# Nanobody edits against a head-to-tail stopper from Eubacteriales

Target, the head-to-tail stopper: MLGADKTVTITHFGYDSDTDTDVEITRTLRGCSWYGKNKASAGATGLHPVRVYQCRIPEEAVSGSPLEIATGDKITCGDITATVLDWHDNRGRPSPHWYVEAS

Starting nanobody, numbered sequentially along the chain: QVQLVESGGGSVQAGGSLRLSCAASGSIFSDGTLAWFRQAPGKGREGVAVIGSSPRYSDAVKGRFTISQDNAKNTLYLQMNSLKPEDTAMYYCAAADYEIKYLRFLNEKLMRYWGQGTQVTVSS

In silico complex, binder last:
């Protein structure tokens, strides 16, 4: 995957009822592509730009436990942290990967 | 896949020491979570020590046990000093492919890989 030299992390914030405490679970994923673009979004005062990030996680970056992604998770690349909005399992394609969109 | 193999268990008198070892895959040592759990007869499995950005310990073992790792050898250790009969248990190495940050201590449900266990028996 050309341009796939980014390390990203996906962080899920949960609650562990067995220990009555909050937990953070962070998965590190190497060899990803990371791309940002502006999109228009409707707000109370009309349309305004919103920064949207697209991340492709190659199948090879996920060894061992299956990758779990949820809306609301945080995804970080470099100094940028965004909230996961959507994701797709594209592992049936010629270049198998997970696709993540965040803002 | 990830395999965990414990060794170093045995029988000792109270006050004695044992060192447990766990061989594990290398990627777990950089990006994951490694921990020791134990299960005494008739009880649930409980967290003993976890190695992350800094070591953390259960209250029952603080000051007596030390968790460490040797990344060059892909090995996790548990040094157990001043052993008590209450430490008698099956000890398990456990791992996950992700970093876990607790506000309190470990939950076994967050671990993905488990060794077969090594018995530690401490007699009075």
């Amino acid at each position: 995957m050309l341009g796939a030299d980014k390390t990203v992390t996906i962080t899920h914030f949960g609650y562990d009822s067995d220990t009555d405490t909050d937990v953070e679970i962070t998965r590190t994923l190497r060899g990803c592509s990371w791309y940002g673009k502006n999109k228009a979004s409707a707000g109370a005062t009309g349309l305004h730009p919103v920064r949207v990030y697209q991340c492709r996680i190659p199948e090879e970056a996920v060894s061992g436990s299956p990758l779990e992604i949820a809306t609301g998770d945080k995804i970080t690349c470099g100094d940028i942290t965004a909230t996961v909005l959507d994701w797709h399992d594209n592992r049936g394609r010629p270049s198998p990967h997970w696709y993540v969109e965040a803002s | 896949q990830v395999q965990l193999v414990e060794s170093g268990g045995g029988s000792v008198q109270a006050g004695g020491s044992l060192r447990l070892s766990c061989a594990a895959s290398g990627s777990i040592f950089s990006d994951g979570t490694l921990a020791w759990f134990r299960q005494a007869p008739g009880k649930g499995r409980e967290g003993v020590a976890v190695i992350g950005s800094s070591p953390r310990y259960s209250d029952a073992v603080k000051g007596r046990f030390t968790i460490s790792q040797d990344n060059a050898k892909n090995t996790l250790y548990l040094q157990m000093n001043s052993l008590k009969p209450e430490d008698t248990a099956m000890y398990y190495c456990a791992a996950a492919d992700y970093e876990i940050k607790y506000l309190r201590f470990l939950n076994e449900k967050l671990m993905r890989y488990w060794g077969q266990g090594t018995q530690v028996t401490v007699s009075s």

All structures and binding changes described here are computed, and none has been checked by measurement.

Candidate 1. What does Y98A in the binder's CDR3 do to the starting design? Prediction: it weakens binding greatly. Tyr98 packs against target Ile25 and Arg27, whereas the alanine version has no reliable modelled pose. Losing the ring probably removes support that this loop needs. The starting design remains the template, the best design so far and the base for each new edit.

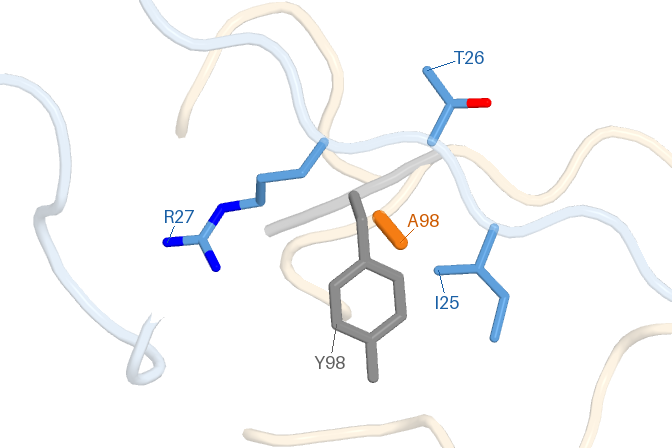
Y98A laid onto the earlier pose near target Ile25, Thr26 and Arg27, with the old side chain gray, the new one orange and target residues blue. The close-ups each come from a single predicted structure, whose polar contacts are dashed; the description keeps to bonds found in a majority of the models.

Candidate 2. How does L103Q in CDR3 fare? Prediction: it outperforms the template in silico. Leu103 rests on target Asp22 and forms a backbone hydrogen bond with it. Gln103 only grazes Thr21 and Asp22, and binder Arg112 stops packing on target Ser65. These contacts do not explain the gain, though a polar amide may suit this acidic patch better than leucine. L103Q joins the template.

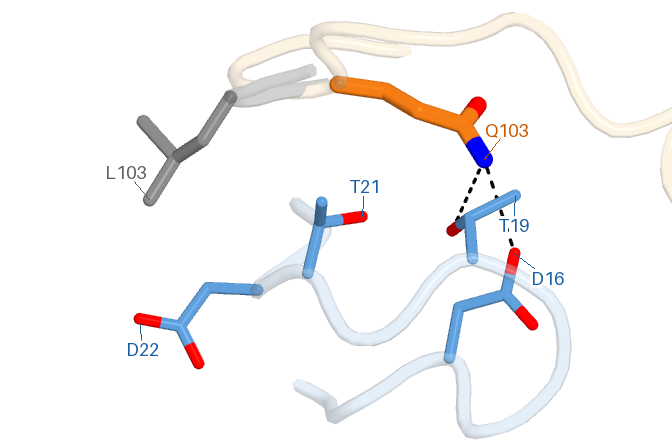
L103Q with target Asp16, Thr19, Thr21 and Asp22.

Candidate 3. What follows from the CDR3 charge reversal R112D? Prediction: the candidate ranks lower. Arg112 only brushes target Ser65, while Asp112 hydrogen-bonds to it. The new bond evidently does not compensate, perhaps because an acidic target disfavors added negative charge. Arg112 stays.

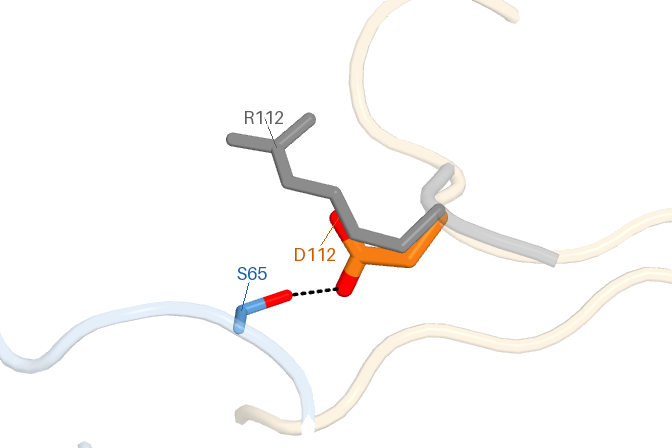
R112D beside target Ser65.

Candidate 4. What happens with I100H in CDR3? Prediction: a large loss. Ile100 makes only slight contact with target Val23 and Glu24, yet the histidine version cannot be placed with confidence. Isoleucine favors extended backbones, so it may help shape the loop. The edit is dropped.

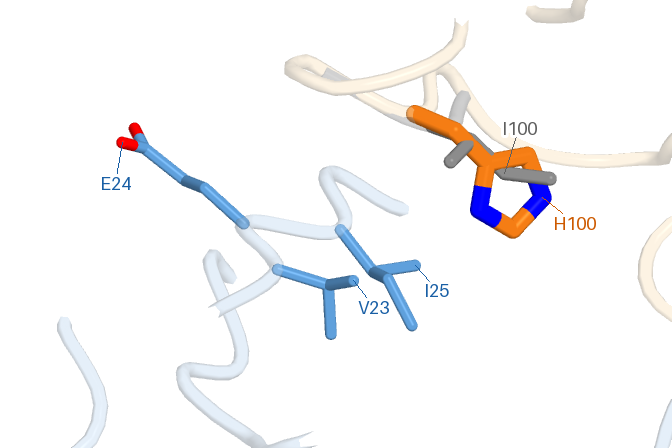
I100H near target Val23, Glu24 and Ile25.

Candidate 5. How does D31I in CDR1 affect binding? Prediction: it diminishes binding sharply. Asp31 packs on target Thr28 and forms a salt bridge with Arg30. Isoleucine cannot supply that charge pairing, which may be why no dependable pose emerges. The template keeps Asp31.

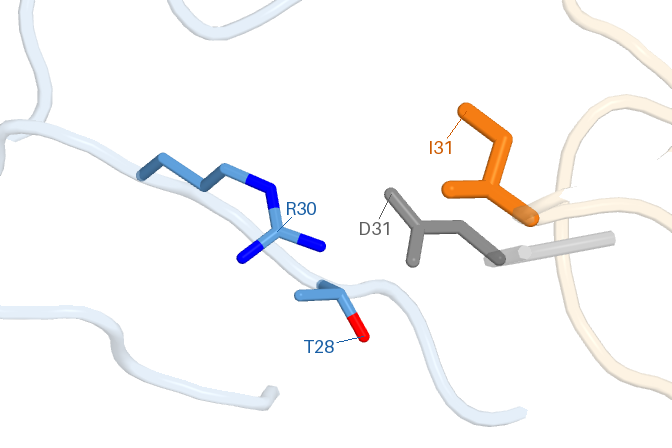
D31I with target Thr28 and Arg30.

Candidate 6. Where does Y102G in CDR3 rank? Prediction: higher than the template. Tyr102 lightly touches target Asp22 and Val23, and Gly102 is just as loosely associated with Thr21 and Asp22. Binder Lys101 also loses its packing on target Glu24. Glycine's flexibility may let the loop settle differently: in the resulting model, binder Gln103 hydrogen-bonds to target Asp16 and Thr19. Y102G is carried forward.

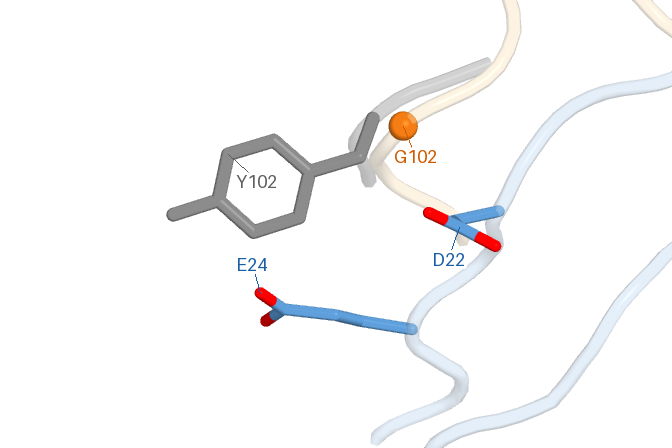
Y102G near target Asp22 and Glu24.

Candidate 7. What does R112D do now that Gly102 is present? Prediction: it underperforms by a wide margin in silico. Once more, arginine's glancing contact with target Ser65 gives way to a hydrogen bond from aspartate. The repeated loss suggests that charge or side-chain length matters more here than that bond. The template is unchanged.

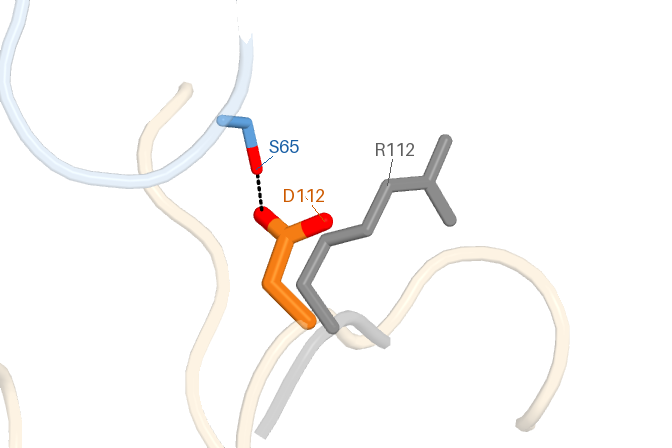
R112D in the Gly102 background, beside target Ser65.

Candidate 8. What comes of lengthening a CDR3 amide with N107Q? Prediction: binding weakens. Asn107 hydrogen-bonds to target Asp16 and Asp18 and packs on Asp16 and Thr19. Gln107 merely skims Asp16 and Thr19, and binder Gln103 loses its bonds to those residues. Binder Lys109 gains a salt bridge to Asp16 and Lys101 regains packing on Glu24, but the extra methylene seems to spoil a close polar fit. Asn107 is retained.

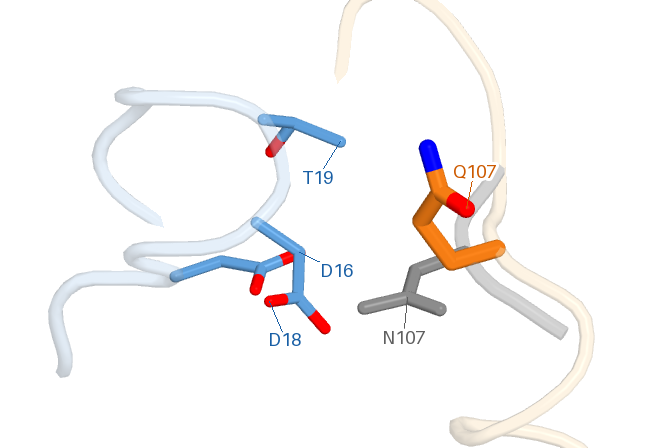
N107Q with target Asp16, Asp18 and Thr19.

Candidate 9. How does K101N in CDR3 compare? Prediction: it ranks far lower. Asn101 keeps the lysine's backbone hydrogen bond to target Glu24 and adds packing there. However, binder Gln103 loses its bonds to target Asp16 and Thr19, and binder Tyr113 loses one to the Ser65 backbone. Removing a positive charge near Glu24 may also hurt. Lys101 stays.

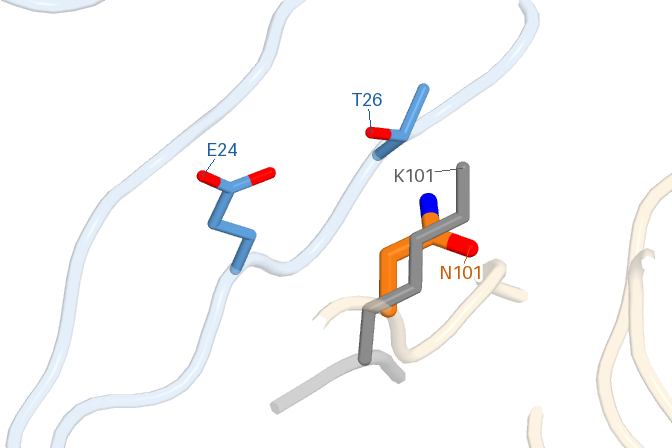
K101N near target Glu24 and Thr26.

Candidate 10. What is the effect of R104L in CDR3? Prediction: a loss. Arg104 just reaches target Thr21, while Leu104 makes no lasting contact with the target. A long, positive side chain probably suits this aspartate-rich region better than a hydrophobic one. The edit is set aside.

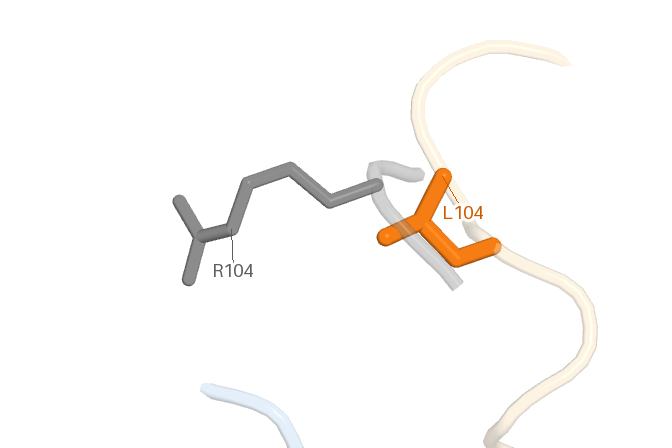
R104L, with the old binder laid onto the new pose and no target residue close enough to be drawn.

Candidate 11. What do Y98A and E99I do together in CDR3? Prediction: the pair boosts binding. Ala98 still packs on target Arg27 but gives up the tyrosine's contact with Ile25. Ile99 preserves the glutamate's backbone hydrogen bond to Thr26, while binder Tyr113 loses its bond to the Ser65 backbone. Isoleucine removes a negative charge and favors strand geometry, either of which could help. Y98A alone was a large predicted loss, but on a different template, so neither edit can take the credit. Both enter the template.

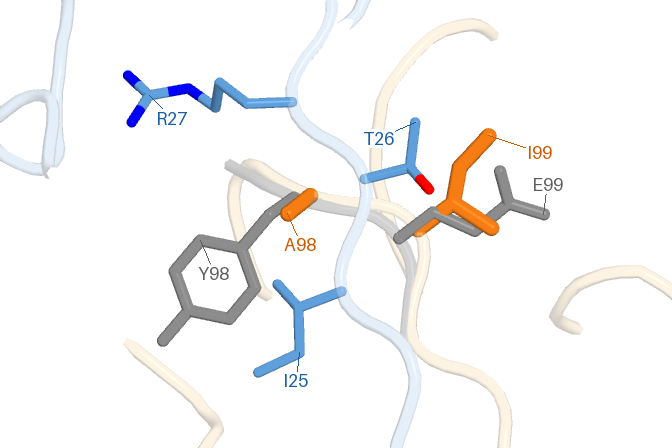
Y98A and E99I with target Ile25, Thr26 and Arg27.

Candidate 12. How does Y113K, at the end of CDR3, perform? Prediction: it greatly diminishes binding. Tyr113 lies lightly against target Gly64 and Ser65, whereas Lys113 has no persistent target contact. New hydrogen bonds, from binder Asp97 to target Arg27 and from binder Arg112 to Ser65, do not offset the change. The ring may support the base of the loop, and it is kept.

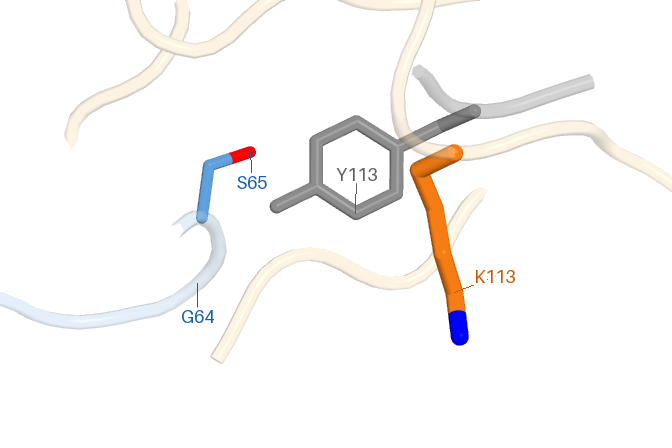
Y113K near target Gly64 and Ser65.

Candidate 13. What results from D97R in CDR3? Prediction: a steep loss. Asp97 packs on target Arg27 and Ser65 and hydrogen-bonds to both the side chain and backbone of Ser65. The arginine version yields no trustworthy pose, plausibly because it loses those bonds and puts a bulky positive group beside Arg27. Asp97 remains.

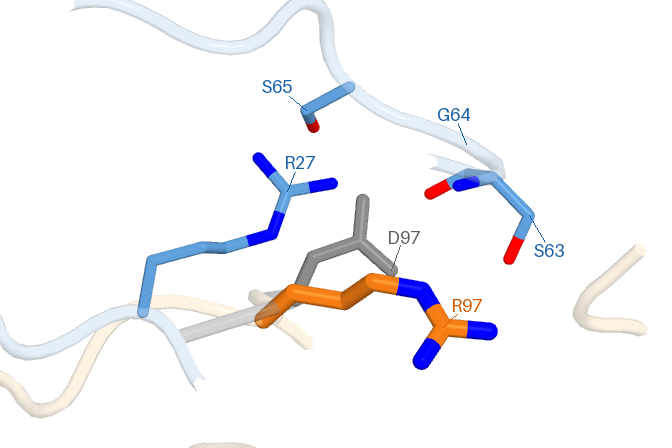
D97R laid onto the earlier pose, with target Arg27, Ser63, Gly64 and Ser65.

Candidate 14. How do the CDR3 edits R104Q and Y113S fare together? Prediction: they underperform in silico. Arg104 packs on target Thr21, while Gln104 hydrogen-bonds to Asp16, Thr19 and Thr21 and packs on Asp16 and Val23. Ser113 loses the tyrosine's light contact with Gly64 and Ser65, and binder Arg112 gains a bond to Ser65. The lost ring or lost charge may outweigh the new contacts, but their effects cannot be separated. Neither edit is kept.

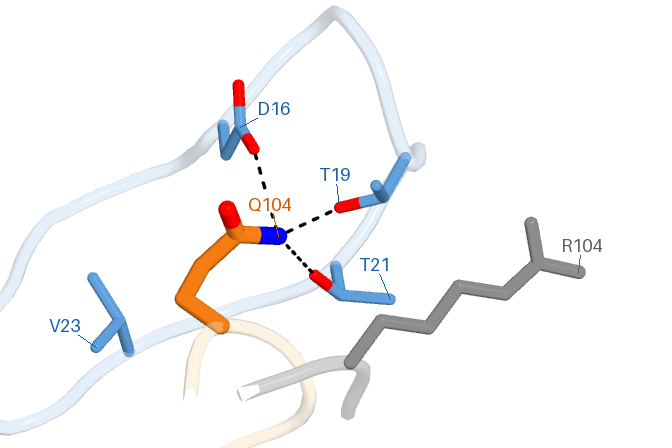
R104Q with target Asp16, Thr19, Thr21 and Val23, the old binder laid onto the new pose.

Candidate 15. What does I100H do between Ile99 and Lys101 in the current template? Prediction: it again weakens binding severely. Ile100 grazes target Glu24 and Ile25, and His100 packs on Ile25. The added contact does not explain the loss, which fits a role for isoleucine in shaping the loop. Ile100 stays.

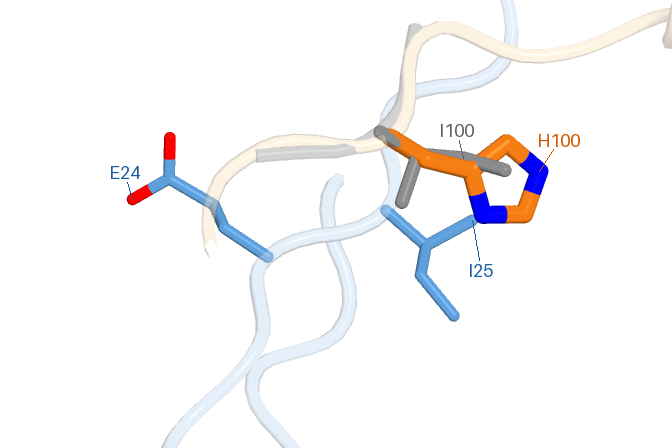
I100H beside target Glu24 and Ile25.

Candidate 16. Where does Y113A in CDR3 rank? Prediction: far below the template. Alanine loses the tyrosine's slight contact with target Gly64 and Ser65, and binder Asp97 stops packing on Ser65. Every candidate lacking this ring ranks lower, suggesting that it helps position its neighbors. The edit is not adopted.

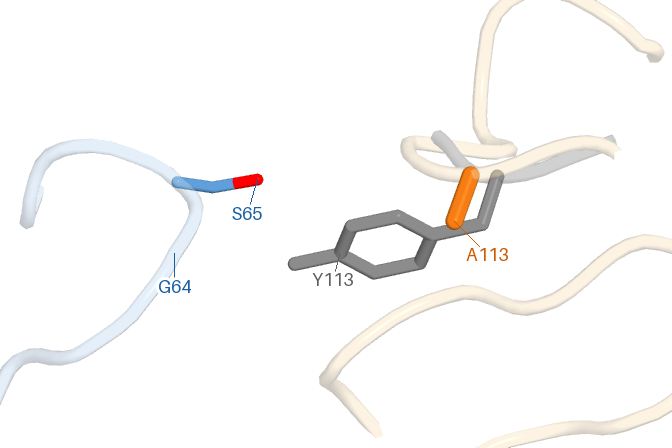
Y113A near target Gly64 and Ser65.

The best design overall is candidate 11, carrying Y98A, E99I, Y102G and L103Q. It ranks far above the starting nanobody, and its predicted interface is confident.

Final sequence: QVQLVESGGGSVQAGGSLRLSCAASGSIFSDGTLAWFRQAPGKGREGVAVIGSSPRYSDAVKGRFTISQDNAKNTLYLQMNSLKPEDTAMYYCAAADAIIKGQRFLNEKLMRYWGQGTQVTVSS

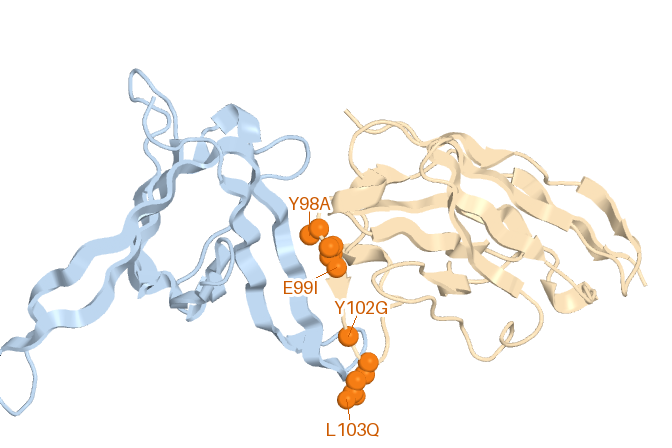
The final complex, with the target pale blue, the binder pale orange and side chains that differ from the start as orange spheres.

The predictions favor a CDR3 that runs along the target's strand, with the backbones of binder Ile99 and Lys101 bonded to target Thr26 and Glu24. Acidic side chains are favored near the target's arginines: binder Asp31 pairs with Arg30, and binder Asp97 sits against Arg27 while bonding to Ser65. The target's acidic loop region calls for polar or positive partners, with the short amide of binder Asn107 at Asp16, Lys109 at Asp18 and Arg104 nearby at Thr21.

Within the binder loop, the models prefer glycine at 102, glutamine at 103 and lysine at 101, with alanine at 98 supported only alongside Ile99. They also favor keeping Ile100, Arg112 and Tyr113 despite their modest contacts. The changes to avoid are hydrophobic replacements at 31 or 104, charge reversals at 97 or 112, histidine at 100, a longer amide at 107 and loss of the ring at 113. An added hydrogen bond alone is a poor guide to predicted binding on this target.